The target was a SiaC family regulatory phosphoprotein domain-containing protein.

Target sequence: MLDIPATKTSPRIFFSEESKKLKISGESYPENTFAFFEPVFTWLNTELPNYDQVTIEVNIRYMNSSSTKCLLDIMDMLAEAAEKGSNISAIWYYDPENERSHEIALEFGEDVSIPFIIKPEDQSGQS

Starting nanobody, numbered sequentially along the chain: EVQLVESGGGLVQPGGSLTLSCAASGFPFRYQRMAWYRQAPGKKRELVAGIRALGTTGYMDSVKGRFTISRDNAKNSVYLQMNSLRAEDTAVYYCARPFGGKRLSLARPDSWGQGTLVTVSS

This is the structural model for those sequences.
Amino acid sequence: MLDIPATKTSPRIFFSEESKKLKISGESYPENTFAFFEPVFTWLNTELPNYDQVTIEVNIRYMNSSSTKCLLDIMDMLAEAAEKGSNISAIWYYDPENERSHEIALEFGEDVSIPFIIKPEDQSGQS
Amino acid sequence: EVQLVESGGGLVQPGGSLTLSCAASGFPFRYQRMAWYRQAPGKKRELVAGIRALGTTGYMDSVKGRFTISRDNAKNSVYLQMNSLRAEDTAVYYCARPFGGKRLSLARPDSWGQGTLVTVSS
Repeated sequence: MLDIPATKTSPRIFFSEESKKLKISGESYPENTFAFFEPVFTWLNTELPNYDQVTIEVNIRYMNSSSTKCLLDIMDMLAEAAEKGSNISAIWYYDPENERSHEIALEFGEDVSIPFIIKPEDQSGQS
Repeated sequence: EVQLVESGGGLVQPGGSLTLSCAASGFPFRYQRMAWYRQAPGKKRELVAGIRALGTTGYMDSVKGRFTISRDNAKNSVYLQMNSLRAEDTAVYYCARPFGGKRLSLARPDSWGQGTLVTVSS
């Protein structure tokens, strides 16, 4: 099971067994970025092969450069798994009020080899 | 701090073998893509071999069947076994993350290490 609660500086990360979704949401600038993402890398190495289909959902409002590097590595592992036969796709949410958020999503989408959908974050006002 | 230290280079006769090592520190090595590059005098640095986090490997055409890249995650190390060496394999060899694309500019961190010299000559 993978379920990491969010903090002020780090995103929530959990895998839903029901929907087969790996969800990453919040903001990411943890003090030790690689240590924070280590459980995600472990899960990808050990558990990802057990699923016929996985969707990664990314909804990060801000991430520092070290978090960007970790997400690139995560996406590379997912692309490698897809090349080995796994059914992998991605949904990347961006903040429509933050042009930089959208630019980052576009740059990730240009470099990944799996199906990659970019969506604006829901602004329904249900706050 | 990220550090990559190459070793194992030397002088070898054509047809000979060498094993290069790269010791990594300052990052969670076991889940990152790693690669060997080389640069001969007067030439551009070129990708020689790569190994991905789940074990997929790739090689430039001229070294296929002669070179083998591997990793030991317990030792935070990546290796390049070089067999049937030829004069054109003479170069300084570097390990690093693969360069390329816009994605690497978003997360661009790394300098090259000092490299390790491989000389293949009679």

Every structure and binding outcome here was predicted from a modelled interface, and none was measured.

## Candidate 1: positions 30 and 52

The binder substitutions were R to E at position 30 and R to G at position 52. R30 had no stable contact, while R52 in CDR2 formed salt bridges with target D76 and E83. Together they sharply decreased predicted affinity, and the starting design remained the template. No reliable complex emerged, plausibly because an acidic patch had lost its positive partner.

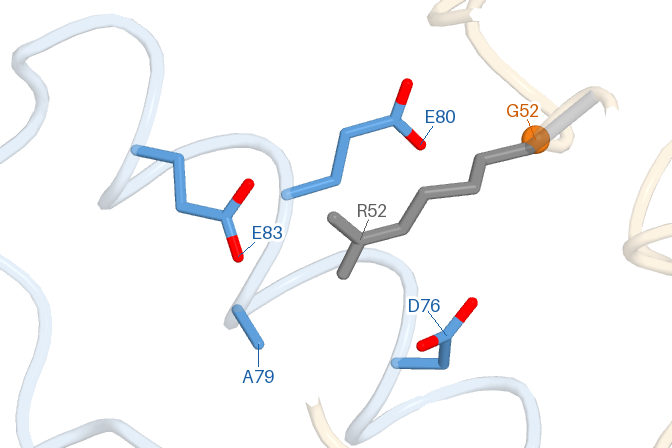
R to G at position 52, overlaid on the template pose, with the old side chain gray, the new residue orange and target D76, E80 and E83 blue. The close-ups each come from a single predicted structure, whose polar contacts are dashed; the description keeps to bonds found in a majority of the models.

## Candidate 2: positions 56, 103 and 107

This candidate combined T to K at position 56, R to I at position 103 and A to D at position 107. T56 had hydrogen-bonded to target E80, R103 had grazed target D111, and A107 had no consistent partner. The predicted verdict was greatly reduced binding. The nanobody could not be placed reliably; disruption around E80 may have contributed.

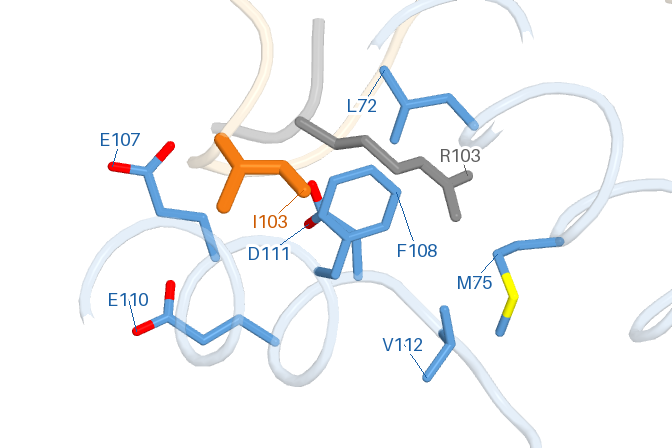
R to I at position 103, overlaid on the template pose near target E110 and D111.

## Candidate 3: positions 31, 55 and 103

Next came Y to R at position 31, G to R at position 55 and R to V at position 103. On the target, Y31 had touched F41 and T42, the G55 backbone had bonded to E80, and R103 had brushed D111. The computed effect on binding was strongly unfavorable. With no dependable structure, the lost ring and crowding at position 55 were only possible explanations.

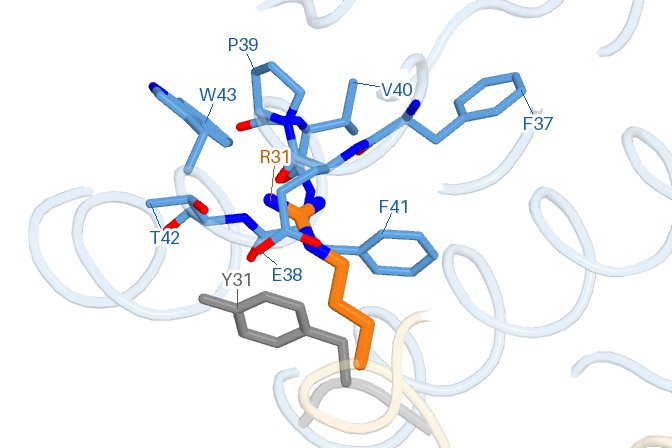
Y to R at position 31, overlaid on the template pose near target F41 and T42.

## Candidate 4: positions 31, 33 and 52

Y to R at position 31 returned, with R to K at position 33 and R to S at position 52. The tyrosine had rested against target F41, and both arginines had paired with target D76. In the model, this seemed to hurt binding badly. No convincing arrangement remained, perhaps because aromatic packing and charge pairing were disturbed together.

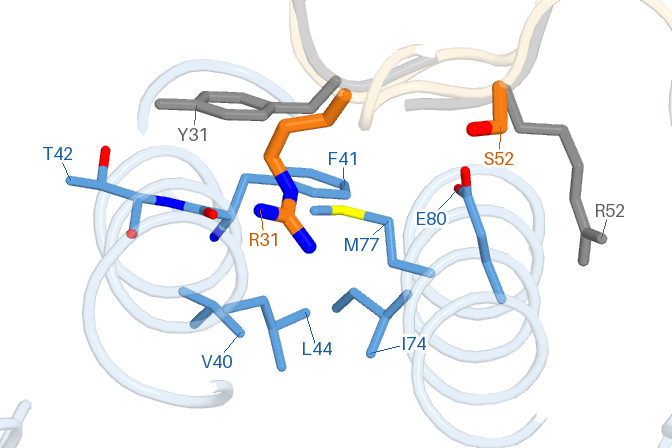
Y to R at position 31 and R to S at position 52, overlaid on the template pose near target F41, M77 and E80.

## Candidate 5: position 52

R to I at position 52 came alone. Besides its two salt bridges, the arginine had bonded to the backbone of target D76 and lain against target E80. Predicted binding was far lower, so the template was still the starting design. No trustworthy complex formed, suggesting that a short hydrophobic side chain could not serve this acidic patch. Losing R52 could also have sufficed in candidates 1 and 4.

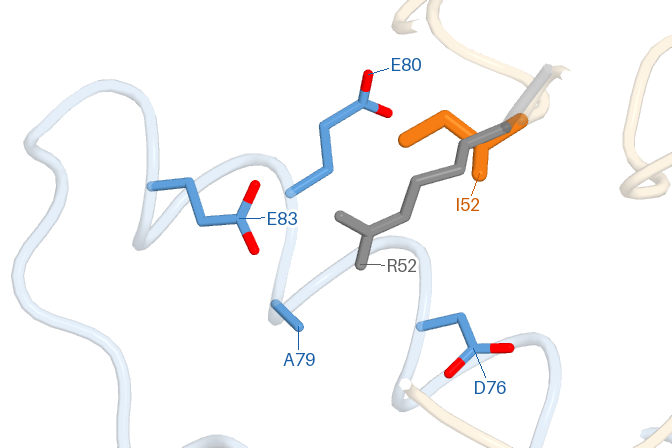
R to I at position 52, with target D76, E80 and E83.

## Candidate 6: position 54

The substitution was L to W at position 54 in CDR2, where leucine had nestled against target M77, E80 and A81. The change increased predicted affinity, and this candidate became the template. Tryptophan kept that packing, reached target L44 and hydrogen-bonded to target N45, although a backbone bond to target K84 disappeared. Binder R103 also gained a salt bridge to target E110. The larger indole probably helped by spanning two helices while offering an NH donor.

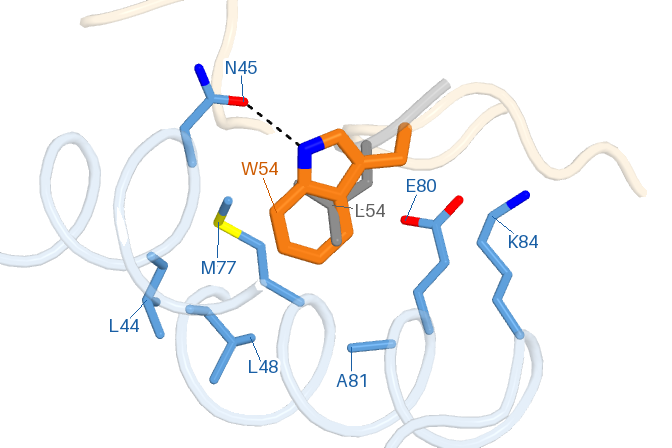
L to W at position 54, with target L44, N45, M77 and E80.

## Candidate 7: positions 31, 32 and 108

This candidate carried Y to F at position 31, Q to S at position 32 and R to K at position 108. Y31 had contacted target F41, T42, N45 and M77, Q32 had leaned on target D73, and R108 had skimmed target K69. The computed verdict was improved binding, and all three were carried forward.

F31 lost the hydrogen bond to T42 but added target F34, S32 hydrogen-bonded to D73, and K108 made a backbone hydrogen bond with K69. Binder R103 let go of target E110. The new contacts may have outweighed these losses, though no single substitution could be credited.

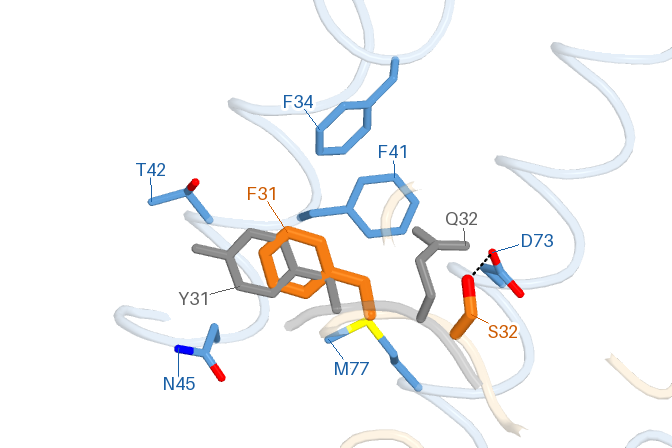
Y to F at position 31 and Q to S at position 32, with target F34, F41 and D73.

## Candidate 8: position 99

F to L at position 99 replaced a CDR3 ring lying against target K69 and L72. Its predicted effect on binding was unfavorable, and the template kept F99. Leucine touched only K69, so hydrophobicity apparently was not enough without the ring's reach.

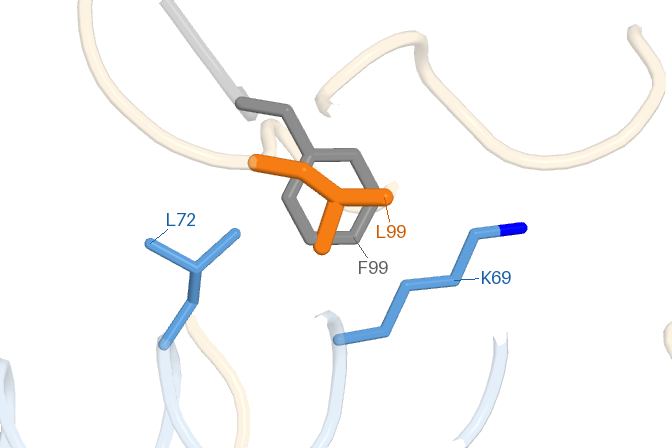
F to L at position 99, with target K69 and L72.

## Candidate 9: positions 31 and 98

F to Y at position 31 accompanied P to L at position 98. F31 had touched target F34, F41, N45 and M77, while P98 had no lasting contact. The pair seemed to help modelled binding and entered the template.

Y31 kept all but N45, and L98 only brushed target D73. Binder R52 gained packing with target D76, and binder F99 with D73. Binder W54 regained its backbone bond to target K84 but lost target A81. Removing proline may have let CDR3 settle differently, but the substituted residues' own contacts did not explain the gain.

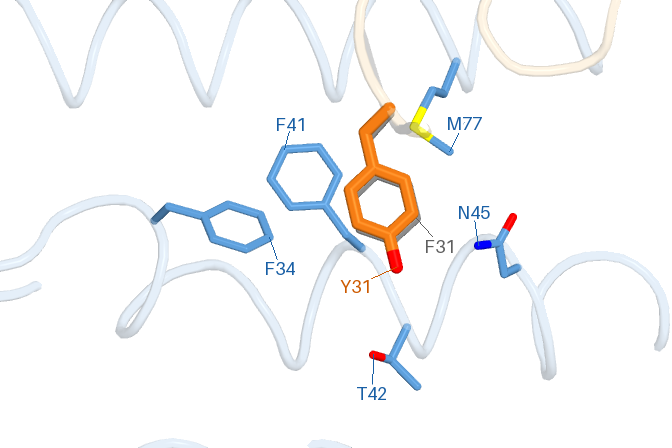
F to Y at position 31, with target F34, F41 and M77.

## Candidate 10: position 54

W to I at position 54 replaced the residue contacting target L44, N45, M77, E80 and K84. Expected binding was much lower, and W54 stayed. Isoleucine touched only E80 and K84. Like leucine, it seemed too short to reach L44 and N45, and its branching near the backbone may also have cost it M77.

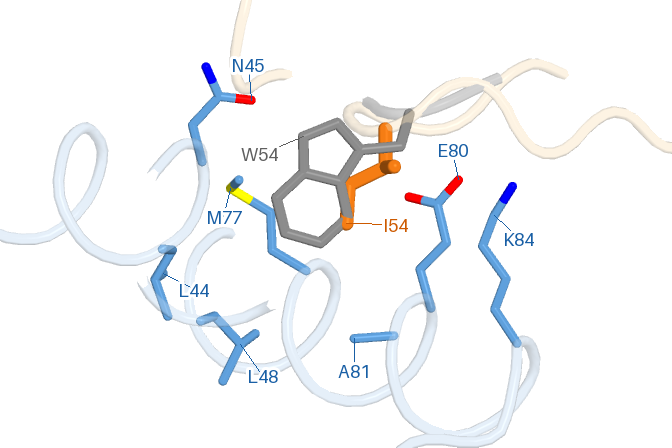
W to I at position 54, with target L44, N45, M77 and K84.

## Candidate 11: positions 31 and 52

Y to W at position 31 was paired with R to K at position 52. Y31 had sat against target F34, F41 and M77, and R52 had bridged target D76 and E83. The pair decreased predicted affinity and was dropped.

W31 kept that packing, adding target N45 and a hydrogen bond to target E38, while K52 retained both salt bridges. However, backbone bonds from binder W54 to target K84 and binder G101 to target D111 were lost, so either substitution may have shifted the fit.

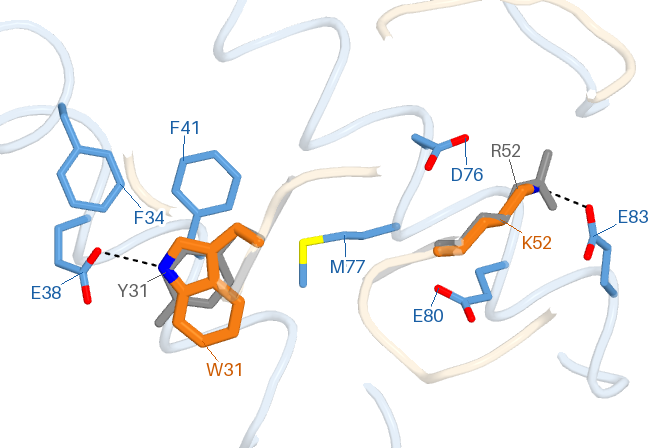
Y to W at position 31 and R to K at position 52, with target E38, F41, D76 and E83.

## Candidate 12: positions 31, 99 and 102

Here Y to F at position 31 joined F to L at position 99 and K to G at position 102. On the target, Y31 had occupied the F41 patch, F99 had covered K69, L72 and D73, and K102 had lain along E110 and S113. The modelled verdict was severely reduced binding. No credible placement emerged. Since F31 had been tolerated earlier, the CDR3 substitutions were the likelier causes.

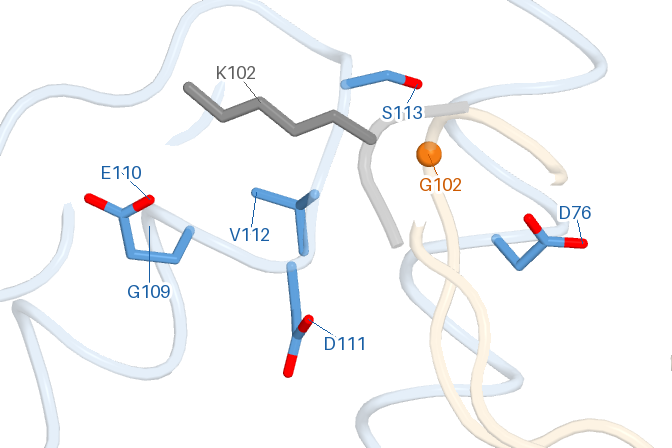
K to G at position 102, overlaid on the template pose near target E110 and S113.

## Candidate 13: positions 33 and 102

R to N at position 33 came with K to Y at position 102. R33 had formed a salt bridge with target D76, and K102 had touched target E110 and S113. The expected effect on binding was highly unfavorable. The complex was too uncertain to read, though removing two positive charges beside acidic residues was a plausible cause.

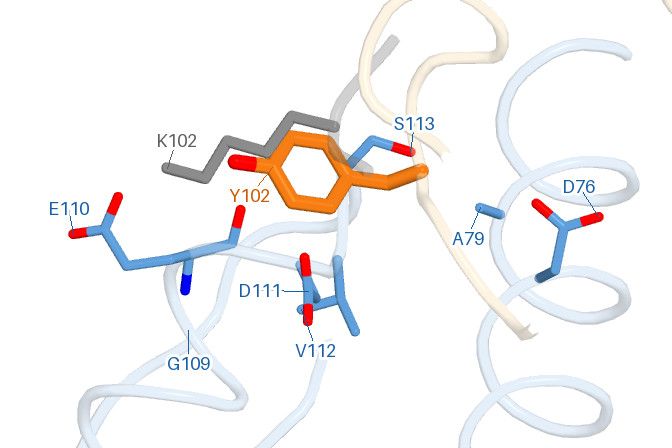
K to Y at position 102, overlaid on the template pose near target E110, D111 and S113.

## Candidate 14: positions 31 and 102

Y to M at position 31 and K to R at position 102 altered the residues facing target F41 and E110, respectively. In the prediction, they seemed to hurt binding greatly. The model settled on no clear pose. Because arginine preserved the charge, the missing ring was a natural suspect, but neither substitution was tested alone.

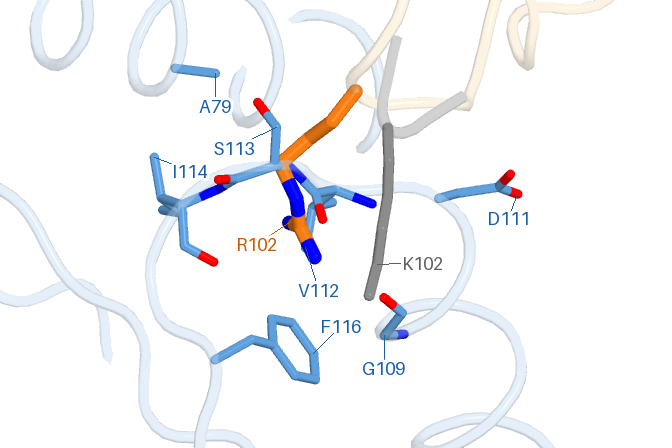
K to R at position 102, overlaid on the template pose near target D111 and S113.

## Candidate 15: positions 28 and 100

P to W at position 28 was combined with G to H at position 100. P28 had rested on target F34, and G100 had lightly touched target L72 and D111. Computed binding was far lower, leaving the template unchanged. No reliable contacts could be assigned; added bulk or altered loop geometry might have been responsible.

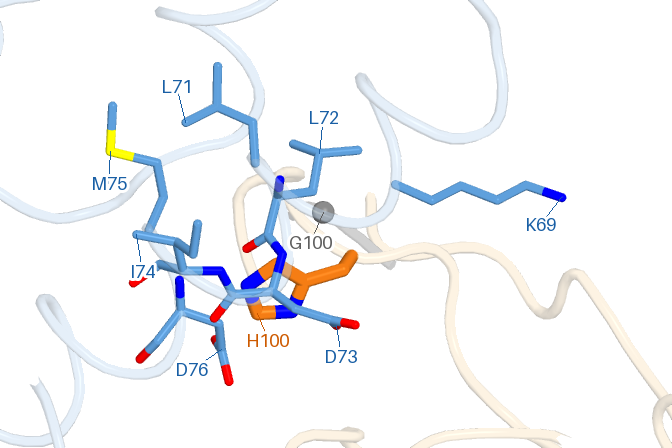
G to H at position 100, overlaid on the template pose near target L72 and D73.

## The resulting design

Candidate 9 was the best overall, with predicted binding far better than the start's. It carried Q to S at position 32, L to W at position 54, P to L at position 98 and R to K at position 108.

Final sequence: EVQLVESGGGLVQPGGSLTLSCAASGFPFRYSRMAWYRQAPGKKRELVAGIRAWGTTGYMDSVKGRFTISRDNAKNSVYLQMNSLRAEDTAVYYCARLFGGKRLSLAKPDSWGQGTLVTVSS

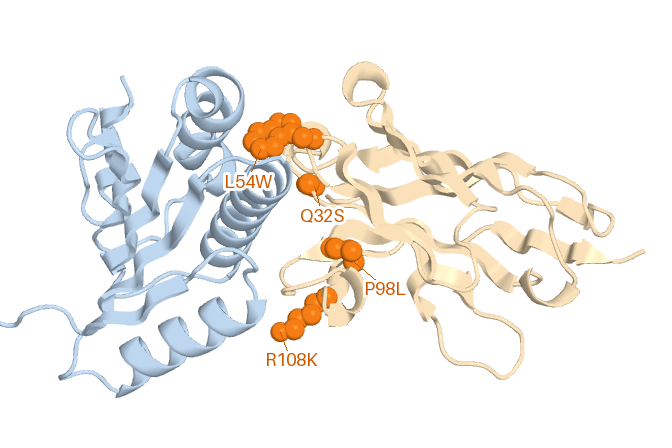
The final complex, with the target pale blue, the binder pale orange and side chains differing from the start as orange spheres.

## What the predictions favored

The predictions favored positive side chains against the target's acidic helices: binder R33 at D76, R52 at D76 and E83, R97 at D73 and K108 at D111. Binder D110 paired with target K69, binder K102 lay along target E110, and the backbone of binder residues 53 to 56 held target E80.

They also favored aromatic side chains in the binder: tryptophan at 54 spanning target L44 and M77, phenylalanine at 99 reaching target L72 and, less certainly, tyrosine or phenylalanine at 31 against target F34 and F41.

The clearest things to avoid were isoleucine in place of R52 and smaller aliphatic residues at 54 or 99. Nonaromatic residues at 31, replacements of K102 and bulk at 28, 55 or 100 also fared poorly, but were only seen alongside other substitutions.